Substitutions in a nanobody directed at a Eubacteriales methyltransferase-related protein

The target is a methylated-DNA-[protein]-cysteine S-methyltransferase DNA binding domain-containing protein from Eubacteriales, possibly a single domain of it: MEKEYSQLTIDILSAIRRVPSGKVASYGAVAAAAGHPRGARMVVRVLHSLSKKEGLPWYRIVNVKGEIVLSGSGEMEQILLLKKEGVRFVSENRVEKSYFYDFK

The starting binder is a 119-residue nanobody (VHH): QVQLQESGGGLVQAGGSLRLSCAASGITISDYAAAWYRQTPGKQRERIAIILRSGTTMYVDSVKGRFTISRDDAKNTMYLQMNSLIPEDTAVYYCNLSGDFFGYSEEFWGRGTQVTVSS

Computed backbone of the complex, before any changes:
């Protein structure tokens, strides 16, 4: 009852959860995998509002360039969590492209 | 109204220890990343220790092994245990809370507490 989400939200949650440890996905790829290819902004909203409540692997989501878009402490936490999973960076905040998950 | 109040600063002899506290009111400290900064006159404020919401801690090299950041959620307070103090640790110490999470950004500062380490 307390988790009465729209179908869009349910699809986005499912797509985020499909990204395995040691891989990343873009906001747009998550949206497309959720069946809503124009829904990247909704992915951001789901991550913001539901990551803690739903225990999401929020740190696995980056932009299409592999960049972390968070700043400050959020950027630091995301970098550390990704490095803990063996993800390598090509610069301070940009993940190597080889780590992108293919939703196929 | 959000308030961060540092305490525990003062004068200490080199080799000594101090424990700084940052009590928060009007805000839940565990919802944020909590950090200690320090500043000497004429220099930029430097973050020296941070504890992330996950509990992961990080330190700058100059304090690593000597300083320990911690958080007591029941008391809504974070701490900095400072051991093996040296004169170079003399500074005003500030507590900081920051939240930066997918379009959500907030930052709060305490007023600072002076730490003076004499040789």

The target site has a largely aromatic and hydrophobic patch around Tyr27, Leu47, His48, Trp58 and Leu70, a polar stretch at Ser71 to Ser73, and a helix bearing Met76, Glu77 and Leu80. The binder's CDR3 covers the first two regions and CDR2 the helix, while CDR1 reaches target Lys52. Numbering is sequential along each chain, with no antibody scheme, and all substitutions are in the binder. Every structure and outcome here is a computational prediction, and none comes from an assay.

1. I50V/Y104I alters CDR2 Ile50, which packs against target Met76, and CDR3 Tyr104, which lies on target His48. The design underperforms the starting nanobody in silico and is dropped. It yields no reliable pose, so the effects of the two smaller side chains cannot be separated.

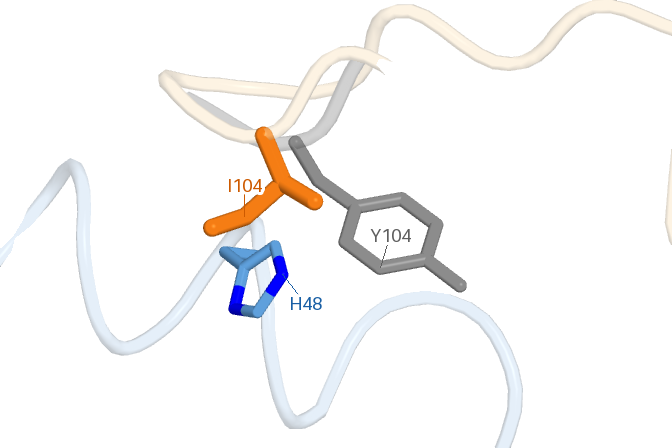
Y104I beside target His48, with the old side chain gray, the new one orange and target residues blue, as in all close-ups. The close-ups each come from a single predicted structure, whose polar contacts are dashed; the text follows the consensus of the predictions, so the two can differ.

2. I50T/T56I changes Ile50, on target Met76, and CDR2 Thr56, which grazes target Leu80. The predicted result is essentially unchanged, and the starting design stays. Thr50 makes no consistent contact, while Ile56 packs against Leu80, so one hydrophobic contact may compensate for the other.

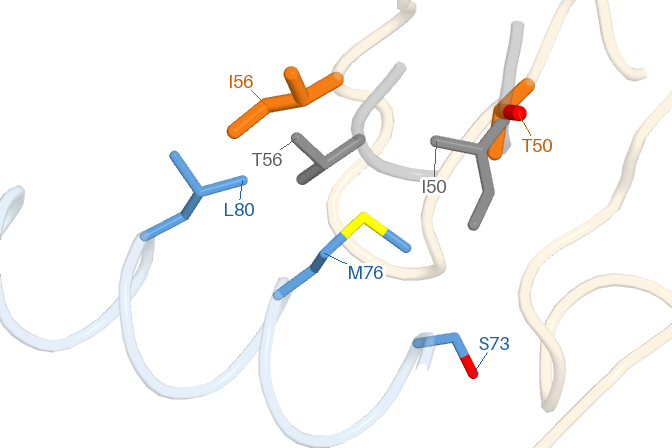
I50T/T56I with target Ser73, Met76 and Leu80.

3. L52Y/Y104H replaces CDR2 Leu52, which rests on target Glu77, and Tyr104, on target His48. A predicted loss follows, and neither substitution is kept. The complex is too uncertain to show what either polar ring does.

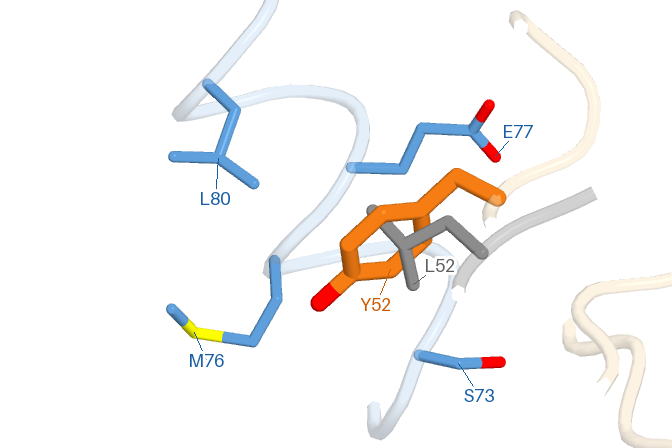
L52Y with target Ser73, Met76, Glu77 and Leu80.

4. R53W/F102Y changes CDR2 Arg53, salt-bridged to target Glu77, and CDR3 Phe102, which sits among target Tyr27, Leu47, His48, Trp58 and Leu70. This design underperforms in silico and is discarded. Removing the salt bridge may be costly in this background, but there is no dependable pose to support that inference.

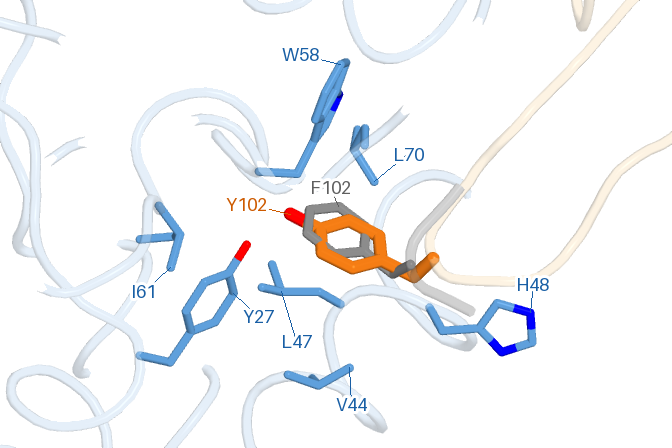
F102Y with target Tyr27, Leu47, His48, Trp58 and Leu70.

5. L52F/D100N alters Leu52, on target Glu77, and CDR3 Asp100, which hydrogen-bonds to the side chain and backbone of target Ser71. The pair gives a predicted gain and becomes the best design so far. Phe52 spreads across target Ser73, Met76, Glu77 and Leu80. Asn100 packs on Ser71 and Gly72 and hydrogen-bonds to the side chain and backbone of Ser73. Binder Ser54 also gains a hydrogen bond to Glu77, and Thr56 settles on Leu80. Broader helix coverage and a neutral amide that can donate hydrogen bonds may both contribute.

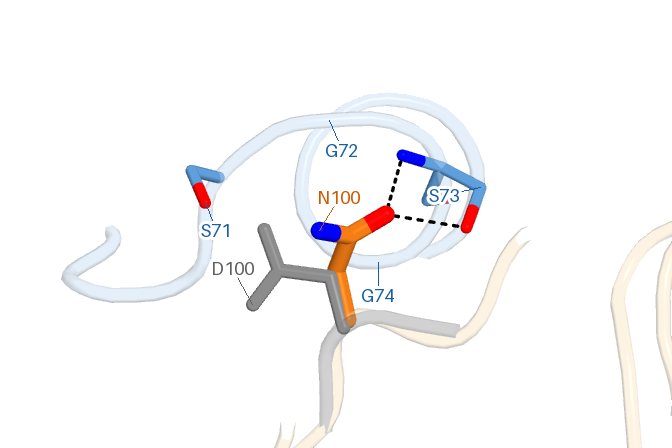
D100N with target Ser71, Gly72, Ser73 and Gly74.

6. S30W/I50Y changes CDR1 Ser30, at the fringe of target Lys52, and Ile50, now only brushing target Ser73 and Met76. The predicted loss is large, so design 5 stands. No credible pose emerges, and either bulky ring could be crowding the interface.

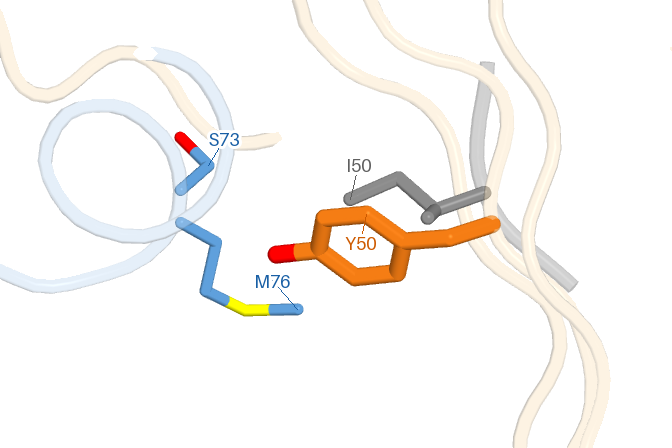
I50Y with target Ser73 and Met76.

7. T56A/F102Y replaces Thr56, on target Leu80, and Phe102, in the hydrophobic patch. It outperforms design 5 in silico, and both substitutions are carried forward. Ala56 only skims target Leu80 and Lys84. Tyr102 hydrogen-bonds to target Tyr27 and, through its backbone, to His48. It gives up packing on Trp58 but adds Val44 and Val69, while binder Phe101 reaches Leu70. The hydroxyl plausibly anchors the ring, although design 4 shows that F102Y does not ensure a gain.

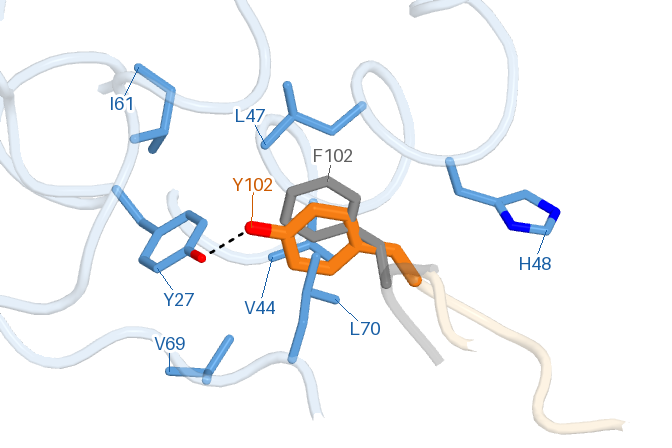
F102Y with target Tyr27, Val44, Leu47, His48, Val69 and Leu70.

8. M58L/G99K changes CDR2 Met58, which packs on target Leu80, and CDR3 Gly99, marginally in contact with target Ser73. A predicted gain makes this the best design so far. Leu58 and Lys99 touch the same residues as their predecessors, so the contacts do not explain the result.

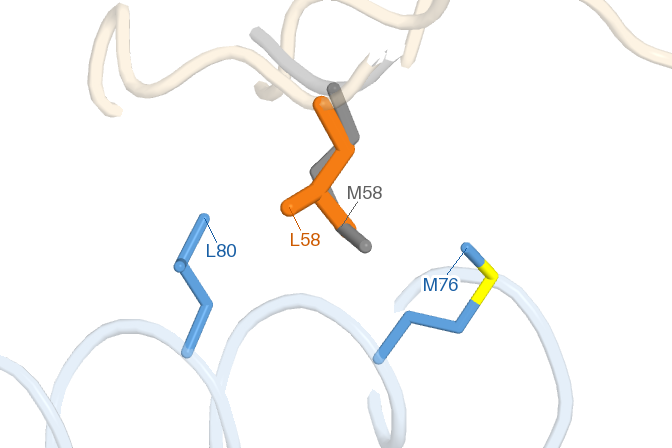
M58L with target Met76 and Leu80.

9. S54G/Y102W alters CDR2 Ser54, whose side chain and backbone hydrogen-bond to target Glu77, and Tyr102, bonded to target Tyr27 and His48. The design underperforms by a wide margin in silico and is set aside. Gly54 retains only the backbone bond. Trp102 still bonds to Tyr27 and packs broadly, but loses its backbone bond to His48. Binder Ser30 gains a bond to target Lys52, and Phe101 packs on His48. The two lost hydrogen bonds may outweigh these additions.

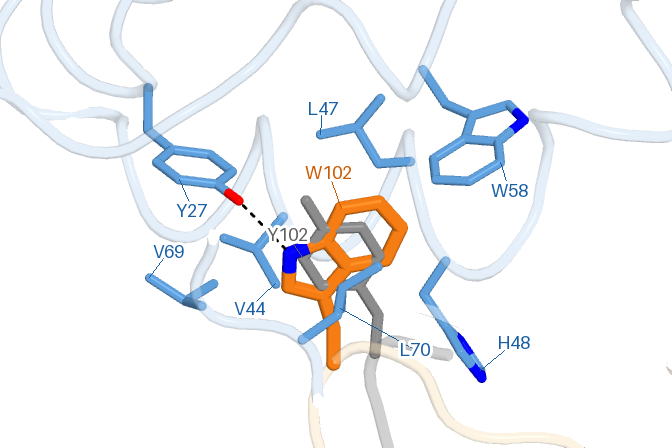
Y102W with target Tyr27, Val44, Leu47, His48, Trp58 and Leu70.

10. R53W/Y104I replaces Arg53, by now barely reaching target Glu77, and Tyr104, on target His48. It outperforms design 8 in silico and takes its place. Trp53 packs against target Lys52 and Trp58 and hydrogen-bonds to Glu77. Ile104 keeps the His48 contact, and the backbone of binder Ser30 bonds to Lys52. Both substitutions appeared in earlier predicted losses, so context seems to matter. With the salt bridge already gone, an indole may add packing at little cost.

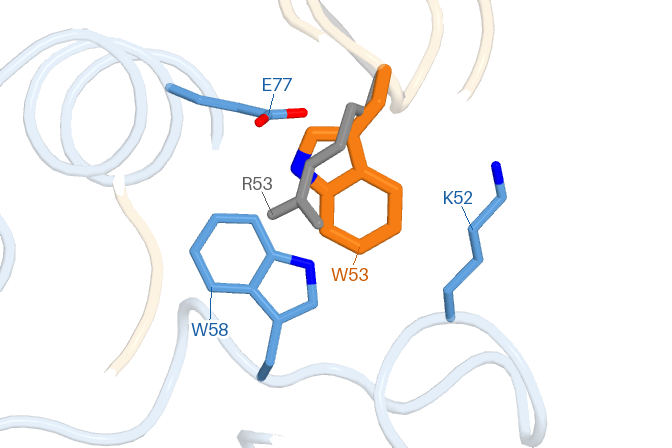
R53W with target Lys52, Trp58 and Glu77.

11. F52M/Y102L changes Phe52, spread over the target helix, and Tyr102, seated against target Tyr27 and His48. The result is a large predicted loss, and design 10 is retained. No trustworthy pose is found, but flexible or smaller side chains probably fill these sites less well than the rings do.

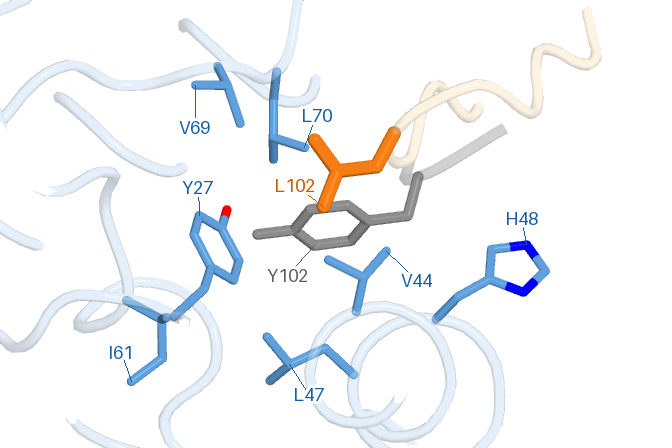
Y102L with target Tyr27, Val44, Leu47, His48 and Leu70.

12. F52L/S98T alters Phe52, on target Ser73, Met76, Glu77 and Leu80, and CDR3 Ser98, hydrogen-bonded to Ser73. It underperforms in silico and is not kept. Thr98 preserves the bond, whereas Leu52 reaches only Met76 and Glu77. Binder Trp53 now bonds to Glu77 through its backbone instead of its side chain. Reduced helix coverage is the likelier cause, in keeping with design 5.

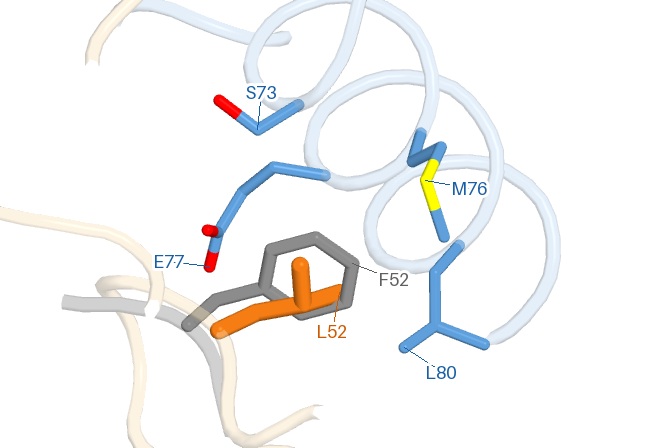
F52L with target Ser73, Met76, Glu77 and Leu80.

13. S30N/A56E replaces Ser30, whose backbone bonds to target Lys52, and Ala56, lightly touching target Leu80, Leu81 and Lys84. In silico it is level with design 10, which stays. Asn30 keeps the backbone bond, and Glu56 packs on all three residues and forms a salt bridge with Lys84. At the interface rim, this charge pair may only offset the cost of displacing water.

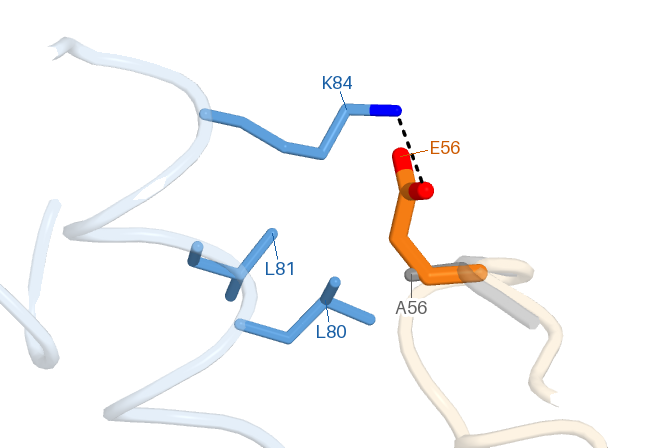
A56E with target Leu80, Leu81 and Lys84.

14. S54D/F101P changes Ser54, bonded to target Glu77, and CDR3 Phe101, which packs on target His48, Ser51, Trp58 and Leu70. A large predicted loss rules the pair out. The pose is unresolved, but aspartate could repel Glu77, and proline removes the aromatic ring and may distort the loop.

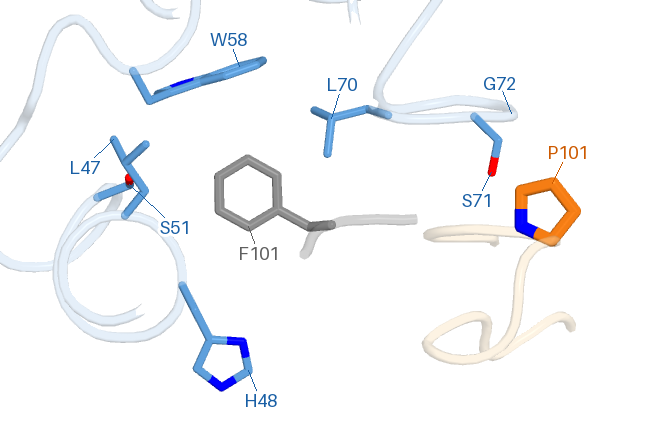
F101P, overlaid on the earlier design's pose, with target His48, Ser51, Trp58 and Leu70.

15. L58W/F101T replaces Leu58, on target Leu80, and Phe101, in the hydrophobic patch. The design underperforms heavily in silico and is dropped. The binder's new Trp58 packs on target Met76 instead of Leu80, and Ile50 loses its Met76 contact. Thr101 only grazes His48 and Leu70. An underfilled patch and disturbed helix packing are both plausible causes.

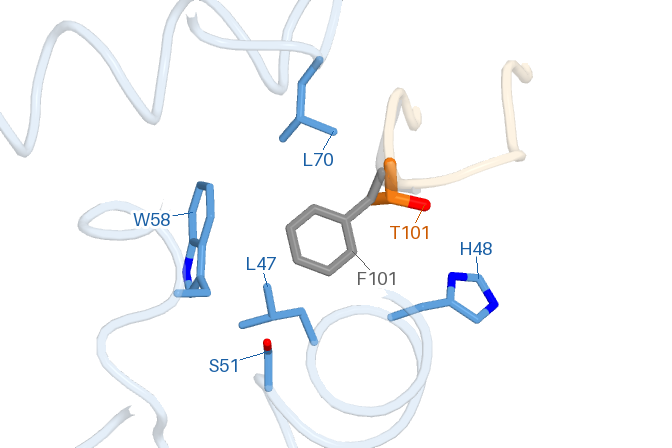
F101T with target His48, Ser51, Trp58 and Leu70.

16. F101W/Y102V alters the adjacent CDR3 rings that together cover the patch from target Tyr27 to Leu70. The predicted loss is large, and neither substitution is kept. Trp101 packs only on target His48 and Trp58. Val102 packs on Val44 alone and loses both hydrogen bonds. A bigger ring at 101 apparently cannot make up for a small residue at 102.

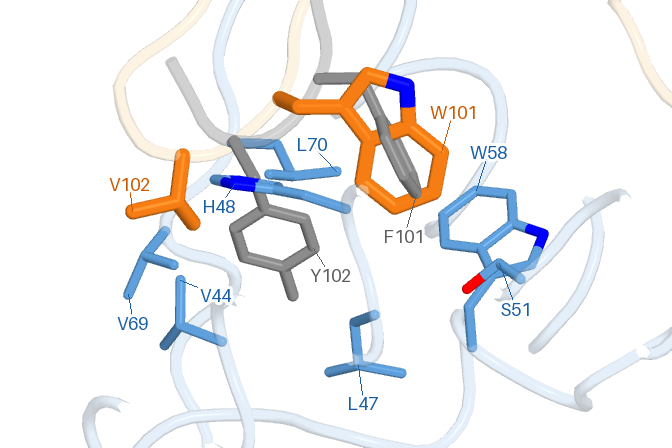
F101W/Y102V with target Val44, Leu47, His48, Ser51, Trp58 and Leu70.

Design 10 is the best overall, with a large predicted gain over the start and a confidently modelled interface. It carries L52F/R53W/T56A/M58L/G99K/D100N/F102Y/Y104I: QVQLQESGGGLVQAGGSLRLSCAASGITISDYAAAWYRQTPGKQRERIAIIFWSGATLYVDSVKGRFTISRDDAKNTMYLQMNSLIPEDTAVYYCNLSKNFYGISEEFWGRGTQVTVSS

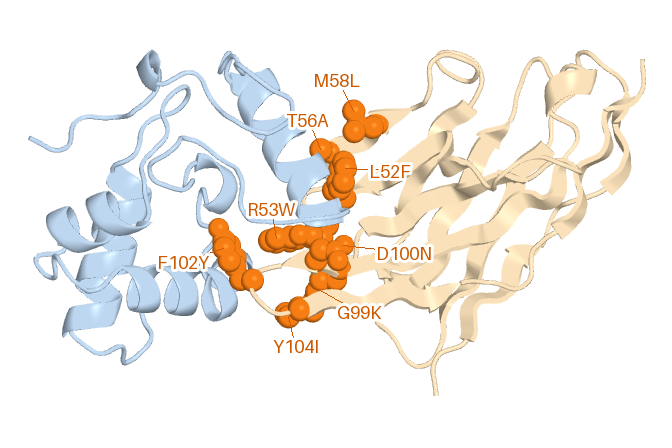
The final complex, with the target pale blue, the binder pale orange and side chains that differ from the start as orange spheres.

Because substitutions always come in pairs, the preferences at single positions are inferences. Against the target's hydrophobic patch, the predictions favor two aromatic residues in CDR3: Phe101 on His48, Ser51, Trp58 and Leu70, and Tyr102, which combines packing with hydrogen bonds to Tyr27 and His48. Beside them, binder Ser98 and Asn100 supply neutral hydrogen-bonding groups for target Ser73, and Ile104 suffices on His48.

On the target helix, the predictions favor binder Phe52 for broad coverage, Ser54 for hydrogen bonds to Glu77, and moderately sized aliphatic residues at 50 and 58 against Met76 and Leu80. In this setting, Trp53 links target Glu77 with Lys52 and Trp58. Binder Asp31 retains its salt bridge to target Lys52 and Arg47 its packing on Met76, though neither is varied. Position 56 appears tolerant, and extra contacts there bring no evident benefit.

The changes to avoid are those that accompany large predicted losses: replacing Phe101 or Tyr102, placing glycine or aspartate at 54, and adding bulky rings at 30, 50 or 58. Non-aromatic residues at 52 are also disfavored.